# Side-chain replacements in a nanobody modelled against a Planctomycetota protein

The starting design is a 115-residue nanobody (VHH) that lies against its target with CDR2 and the neighbouring framework making most of the contacts. The target is a gamma-butyrobetaine hydroxylase-like N-terminal domain-containing protein from Planctomycetota. All structures and changes in binding described here are computed, not measured.

Target sequence: MKTPANIRVHKDDGILELVWADDDVSQIPFRAIRQDCRCAACVDEFTGRQVLDKESVPETIAPEDVSLTGNYALKIRWSDSHDSGLFTWDHLRSIADRLGESASAT

Starting nanobody: QVQLQESGGGLVQAGGSLRLSCAVSGIPASKVPNYWYRQAPGKQRELVAIIFRDGNTLYADSAKGRFTISRDNTKNTVYLQMDNLKPEDTAVYYCNAQRGYDEYWGQGTQVTVSS

The two are predicted to dock like this:
């Protein structure tokens, strides 16, 4: 599990950009990341069901603070005051892949 | 061929400062992300700070506000400035660089913070 080669927060565009170790590039909307939060407030730990209402996430959602937690994850504090979200590098890549798959499928 | 050599560790009192250096040879440090890890006795190695290829940085919560990672491209050297040191910062500090699937580690430098 490797950290990306680059990470950039583009607040004006509302995206998190990651350049992976293989130079593949992901551009992930902040809203998509926030909507996929897996913390105990967003996902029921016993059933695995998402309890977060995705529609409640503002279009203008943005990270206010980003830090490393453990060896493999970002901790993000969001502009909606949500601060329990941990996002592994693998999780962020899976969000990007799903967005690419959804775009291709439509 | 690629080698990383840490220096600058030592004994310091709580509240003090140290600057660690990681001399990089065999690759331009600016072409890859560079890392500082630390490992306290009996604990798993933990990531402390990253400097990315474009110079952006990230820190662990335990380091944020006290530690600064930086890179001098003309000296091909990565630094970790550590301020307001605490006994909990006592560890062997390792620099690391990753190029694609290859990882390169230094041998480590001991930092000991006395109370």
């Amino acid at each position: 599990m490797k950290t990306p080669a680059n990470i950039r927060v583009h607040k004006d565009d509302g995206i998190l950009e990651l350049v992976w170790a293989d130079d593949d590039v992901s551009q992930i909307p902040f809203r998509a990341i926030r909507q996929d939060c897996r913390c105990a407030a967003c996902v029921d730990e016993f059933t695995g069901r998402q309890v977060l209402d995705k529609e409640s996430v503002p279009e203008t959602i943005a990270p206010e603070d980003v830090s490393l937690t453990g060896n493999y994850a970002l901790k993000i504090r969001w502009s909606d005051s949500h601060d329990s979200g941990l996002f592994t590098w693998d999780h962020l890549r899976s969000i990007a892949d799903r967005l690419g798959e959804s775009a291709s499928a439509t | 061929q690629v080698q990383l050599q840490e220096s600058g560790g030592g004994l310091v009192q709580a509240g003090g400062s140290l600057r660690l250096s990681c001399a990089v040879s065999g690759i331009p440090a600016s072409k890859v992300p560079n890392y500082w890890y630390r490992q306290a006795p009996g604990k798993q190695r933990e990531l402390v700070a990253i400097i990315f290829r474009d110079g952006n940085t990230l820190y662990a919560d335990s380091a944020k506000g006290r530690f600064t990672i930086s890179r001098d491209n003309t000296k091909n050297t990565v630094y970790l400035q550590m301020d307001n040191l605490k006994p909990e910062d006592t560890a062997v500090y390792y620099c690391n660089a990753q190029r694609g699937y290859d990882e390169y580690w230094g041998q480590g430098t001991q930092v000991t913070v006395s109370s």

Residues are numbered sequentially along each chain, without an antibody numbering scheme.

The nanobody engages two main stretches of the target. Along the N-terminal loop and strand, binder F52 covers target P4 to I7, while binder R53 pairs its backbone with target A5 and forms a salt bridge with target D23. Nearby, binder Y35 meets target T3, and binder Q98 rests on target K2. At the second stretch, binder L47, I50 and L58 gather around target L68, with binder D61 and K64 forming salt bridges to target K75 and D65, respectively.

Each design is made from, and compared with, the best one so far, called the incumbent.

## 1. Y101D

The CDR3 replacement Y101D is predicted to be neutral. The tyrosine only grazes target D22, whereas the aspartate forms a salt bridge with target K2. An exposed ion pair may gain little over leaving both charges in water, which could explain the lack of benefit. The starting design remains the incumbent.

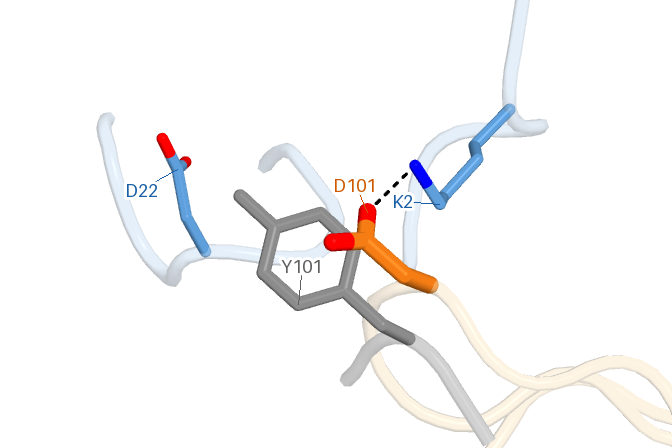
Y101D beside target K2 and D22, with the old side chain in gray, the new one in orange and target residues in blue. Dashes in these pictures mark polar contacts in a single prediction; only those that persist from model to model count as bonds in the text.

## 2. L58F and D102Y

With L58F in CDR2 and D102Y in CDR3, computed binding goes down sharply. Binder L58 originally sits against target I7, V66 and L68, while binder D102 has no lasting contact. The variant cannot be placed reliably on the target, so its contacts are unknown. A rigid ring may fit poorly where leucine sits, but the two effects are not separated, and neither replacement is kept.

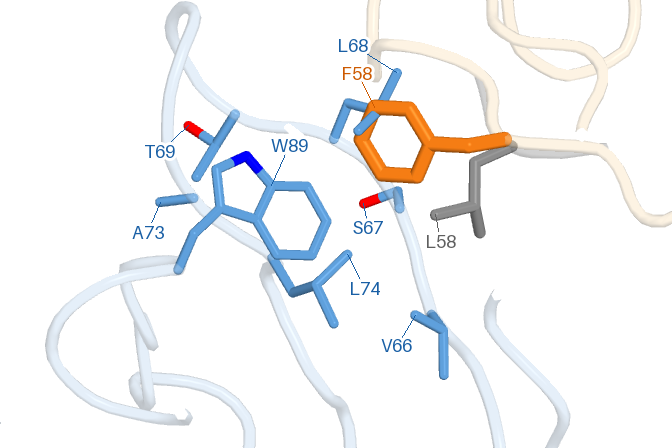
L58F laid onto the earlier design's pose, near target V66, L68, L74 and W89.

## 3. Q98E

Q98E leaves predicted affinity essentially unchanged. The CDR3 glutamine lies against target K2, and the glutamate only brushes target K2 and T3. Placing an acid near the lysine thus produces no salt bridge in the model, and the incumbent keeps its glutamine.

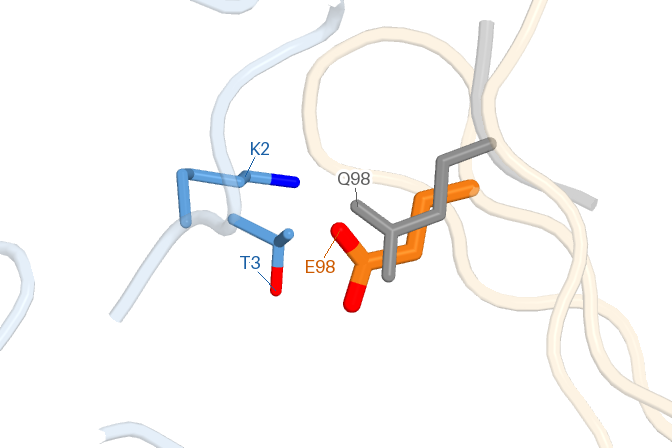
Q98E next to target K2 and T3.

## 4. R53K and G100V

Together, R53K and G100V are predicted to be deleterious. Lysine preserves the backbone hydrogen bonds with target A5 and N6 but lacks arginine's salt bridge to target D23. Valine settles against target A21, which glycine scarcely reaches. Binder F52 also gains contact with target T3, and binder R99 a backbone hydrogen bond to target K2. These added contacts bring no net benefit, and it is unclear which replacement does the harm. Both are dropped.

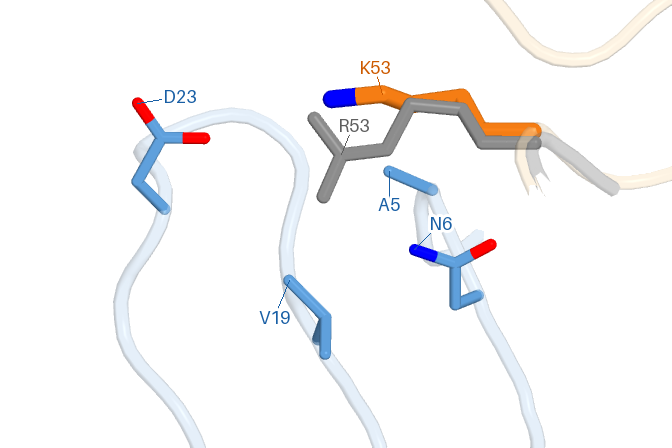
R53K among target A5, N6, V19 and D23.

## 5. Y59F

Y59F is predicted to be harmless, though no improvement. Either residue makes the same backbone-to-backbone hydrogen bond with target L68, which suggests that the tyrosine hydroxyl is dispensable. Binder Y101 additionally comes to rest on target K2, without evident benefit. The starting design stays in place.

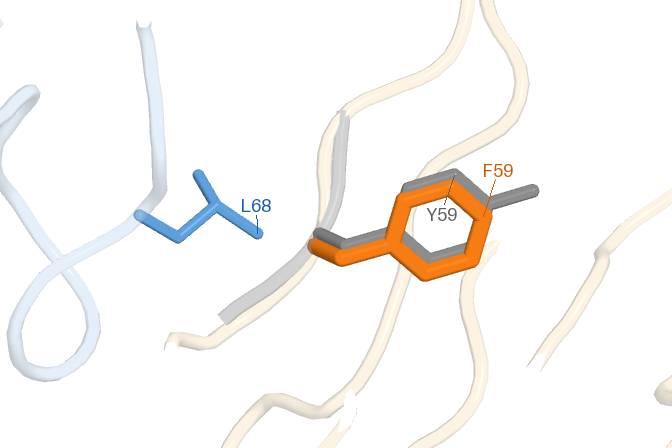
Y59F alongside target L68.

## 6. D54N and D102E

When D54N is combined with D102E, predicted affinity increases. In CDR2, asparagine retains the packing and backbone hydrogen bond with target N6 but gives up the salt bridge to target R8. Binder position 102 has no persistent target contact with either acid, although its neighbour Y101 now lies against target A21.

A neutral amide may be cheaper to withdraw from water than a carboxylate, or the longer glutamate may shift CDR3. The contacts do not settle which replacement matters. Both are carried forward in the new incumbent.

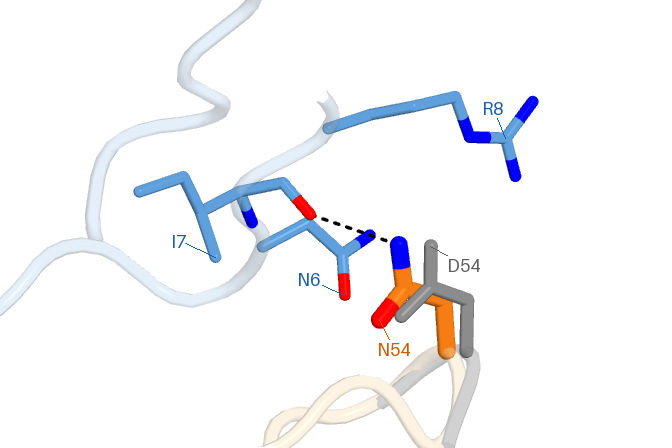
D54N with target N6, I7 and R8.

## 7. Q98E

Made in the incumbent carrying D54N and D102E, Q98E is predicted to destabilize the complex. As in design 3, packing against target K2 gives way to glancing contact with target K2 and T3. This time binder Y101 also loses its recently acquired contact with target A21. That extra loss may explain why the same replacement is neutral in one background and costly in another. Glutamine is retained.

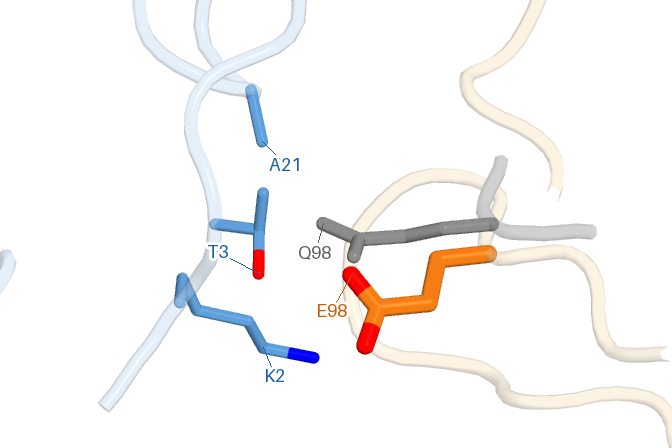
Q98E with target K2, T3 and A21.

## 8. N56Y and Y101F

The pair N56Y and Y101F is predicted to be very harmful. In the incumbent, binder N56 hydrogen-bonds to the backbone of target I7, and binder Y101 leans on target A21. The variant yields no dependable binding geometry. Exchanging a small amide for a bulky ring beside the target strand seems a likelier cause than removing a hydroxyl, but neither change is tested alone. Both are discarded.

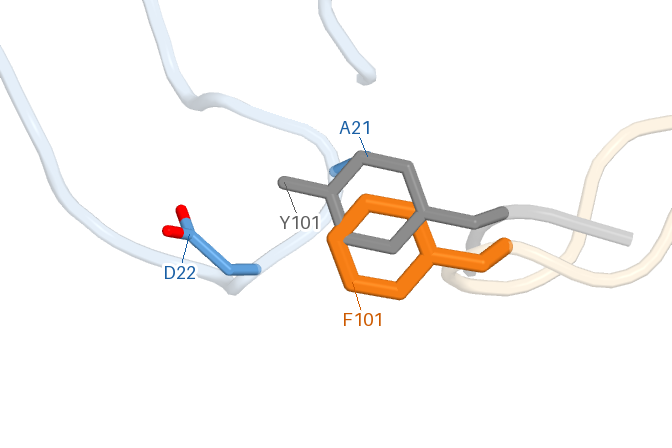
Y101F near target A21 and D22.

## 9. R53L and Y59Q

R53L with Y59Q brings a large decrease in predicted affinity, and the incumbent stands. Binder R53 and Y59 pair their backbones with target A5 and L68, respectively, so this design alters both main contact regions at once. Its position on the target is too uncertain to assign contacts. Leucine and glutamine could in principle make the same backbone bonds, but their side chains may support the local conformation less well.

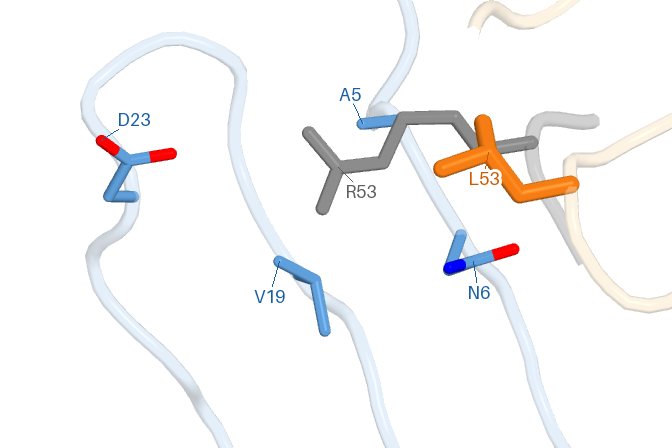
R53L in the vicinity of target A5, N6, V19 and D23.

## 10. Y101K

After Y101K, computed binding holds about level. The tyrosine's contact with target A21 disappears, and lysine finds no consistent partner. That contact therefore seems to contribute little by itself, which makes its loss an incomplete explanation for design 7. The replacement is not adopted.

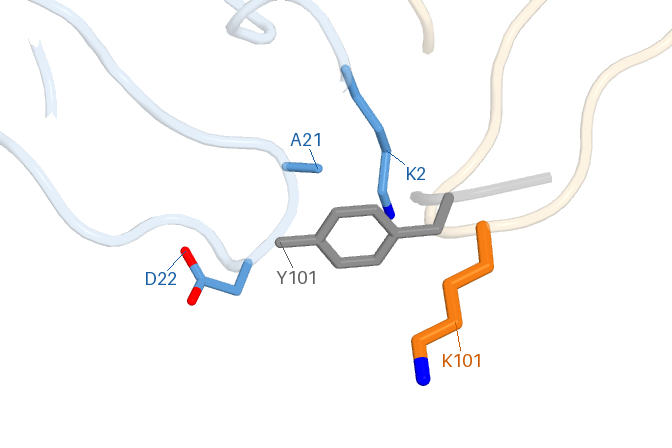
Y101K with target K2, A21 and D22.

## 11. Y35H

The CDR1 replacement Y35H is predicted to be beneficial. Like tyrosine, histidine both touches target T3 and hydrogen-bonds to it. The gains appear in its neighbours: binder F52 and Q98 now also pack against that threonine, and Q98 hydrogen-bonds to its backbone. The smaller ring plausibly lets the target's N-terminal loop nestle closer while still offering it a polar partner. Y35H joins D54N and D102E in the incumbent.

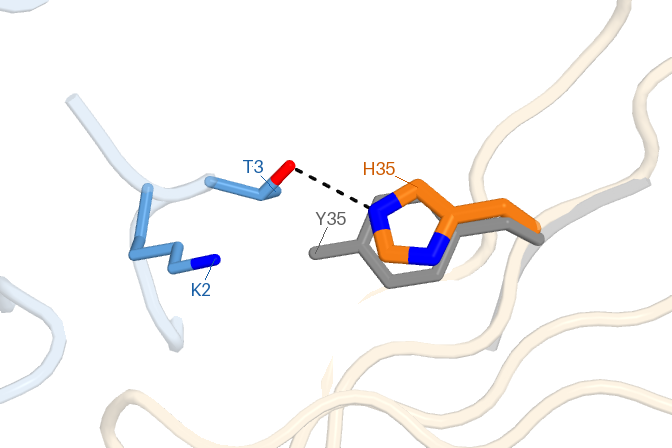
Y35H beside target K2 and T3.

## 12. R53M

R53M has no appreciable effect on predicted affinity. Methionine maintains the backbone hydrogen bonds with target A5 and N6, while the packing on target A5 and the salt bridge to target D23 are lost. In this background the main chain appears to matter more than the charge, which cautions against blaming designs 4 and 9 on a missing salt bridge alone. The incumbent keeps arginine.

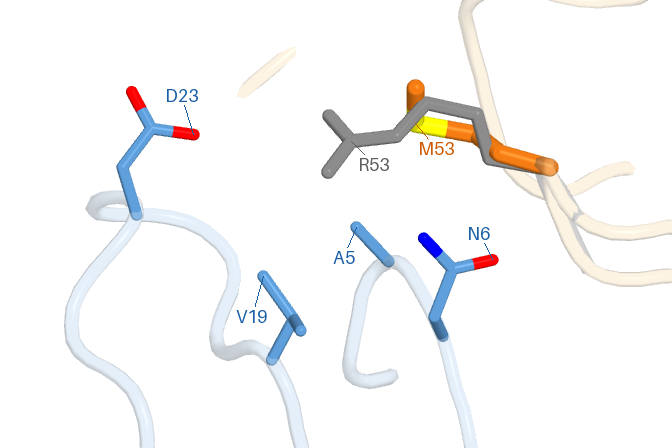
R53M among target A5, N6, V19 and D23.

## 13. F52M and Y101D

Combining F52M with Y101D is predicted to destabilize the complex greatly. Phenylalanine spans target T3 to I7, but methionine reaches only target A5, N6 and I7. Binder Y101, which in this incumbent lies against target K2, A21 and D22, becomes an aspartate that just skims target K2. Binder L58 also loses contact with target V66.

Because Y101D is neutral in design 1, suspicion falls on the loss of the broad aromatic face at position 52, although the background has since changed. Neither replacement is kept.

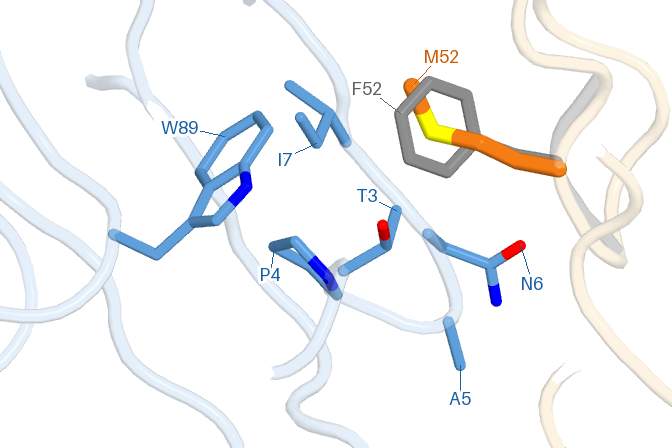
F52M with target T3 to I7 and W89.

## 14. L58Y

L58Y alone sends computed binding steeply down. Leucine fits against target V66 and L68, whereas the tyrosine variant has no well-defined placement. This hydrophobic patch probably suits a compact aliphatic side chain better than a long, rigid ring, a reading that also fits design 2. Leucine stays.

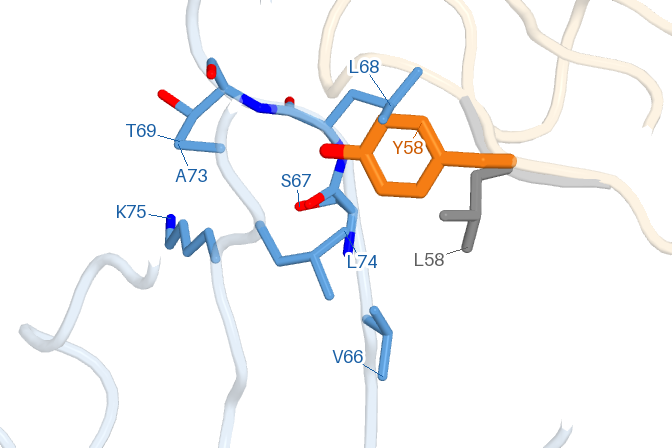
L58Y laid onto the earlier design's pose, near target V66, L68, L74 and K75.

## 15. Y59F and G100S

Y59F and G100S are jointly predicted to be neutral. The backbone bond from binder position 59 to target L68 again survives, and serine, like glycine, makes only marginal contact with target K2 and A21. With the contacts at both positions unaltered, the incumbent is not displaced.

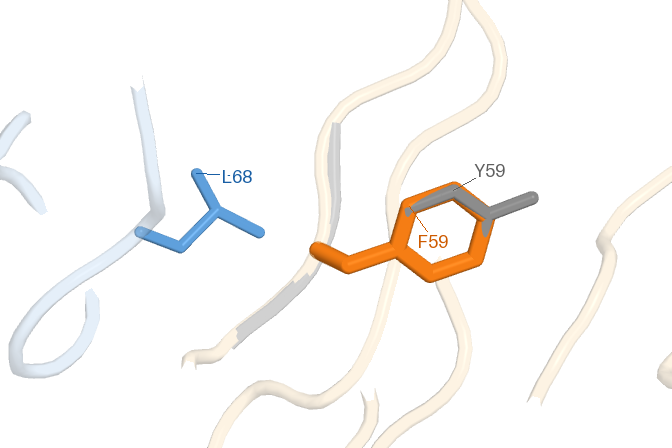
Y59F next to target L68.

## 16. Q98W

Q98W is predicted to be strongly deleterious and is not retained. Tryptophan still rests on target K2 but loses glutamine's packing against target T3 and the hydrogen bond to its backbone. Binder Y101 also parts from target A21. The bulky indole apparently cannot reproduce the close polar fit that the slender amide gains in design 11.

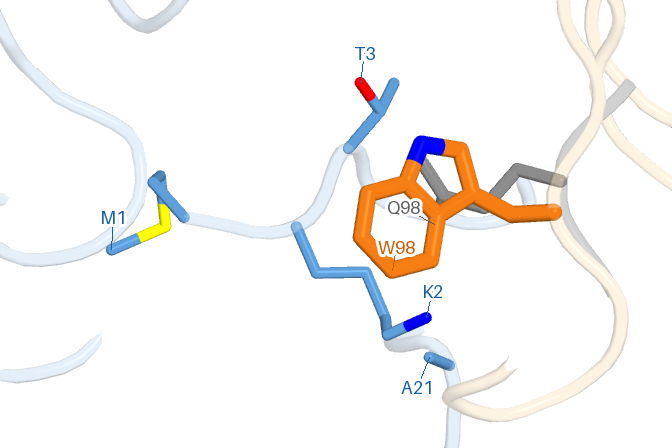
Q98W with target M1, K2, T3 and A21.

## 17. H35I and L58F

With H35I and L58F, predicted affinity decreases by a wide margin. No trustworthy pose emerges, so only the former contacts offer guidance. Isoleucine's side chain cannot replace histidine's hydrogen bond to target T3, and phenylalanine again puts a ring where leucine meets target V66 and L68. Either could contribute, although every design with an aromatic residue at binder position 58 fares very poorly. The incumbent is unchanged.

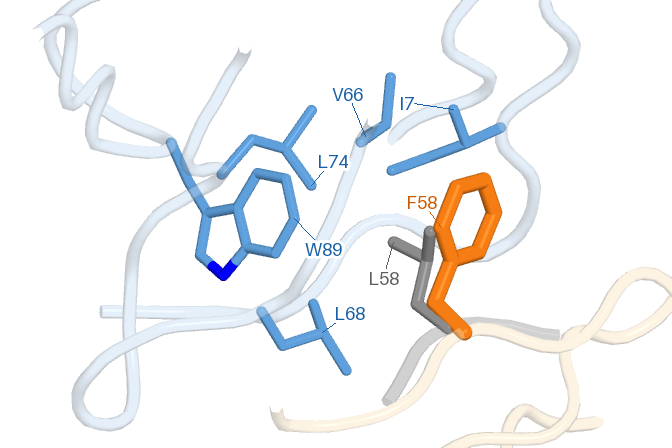
L58F near target I7, V66, L68, L74 and W89.

## 18. G100S

On its own, G100S is predicted to be neither helpful nor harmful. Both residues sit at the fringe of target K2 and A21, as in design 15. There seems to be room for a small polar side chain but little for it to engage, and glycine is kept.

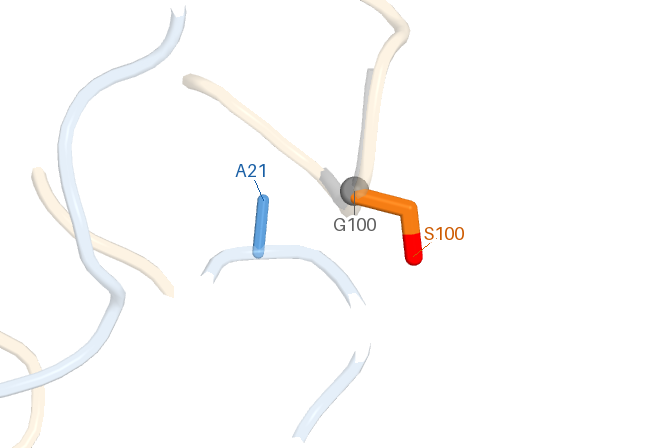
G100S beside target A21.

## The final design and what the target favors

The best design overall is design 11, which carries Y35H, D54N and D102E. Its computed binding is far better than that of the starting nanobody, and its interface is predicted with confidence.

Final nanobody: QVQLQESGGGLVQAGGSLRLSCAVSGIPASKVPNHWYRQAPGKQRELVAIIFRNGNTLYADSAKGRFTISRDNTKNTVYLQMDNLKPEDTAVYYCNAQRGYEEYWGQGTQVTVSS

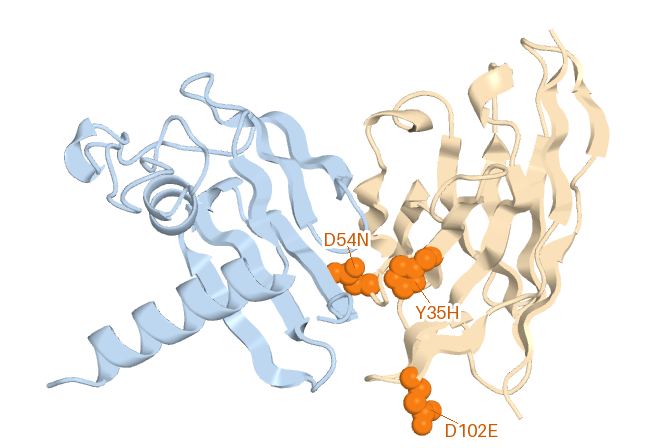
The whole final complex, with the target in pale blue, the binder in pale orange and the side chains changed by Y35H, D54N and D102E as orange spheres.

The predictions favor a binder that fits closely around the target's N-terminal segment. This means histidine at binder position 35 and glutamine at 98, both hydrogen-bonding to target T3. On the less direct evidence of paired replacements, it also means phenylalanine at 52 across target T3 to I7, and asparagine at 56 facing the backbone of target I7. Asparagine at 54 and glutamate at 102 are favored as a pair.

Around target V66 and L68, the predictions favor leucine at binder position 58, accompanied by the unvaried L47 and I50. Binder positions 53 and 59 supply backbone hydrogen bonds and tolerate methionine and phenylalanine, respectively, though not leucine and glutamine together. Binder position 100 accepts serine and 101 accepts either charge, all without gain, while R53K combined with G100V is disfavored.

The main things to avoid are aromatic rings at binder position 58, tryptophan or glutamate at 98, and probably the loss of the ring at 52. Salt bridges are a poor guide at the positions varied here: predicted affinity appears to depend more on snug packing and hydrogen bonds to the target's backbone.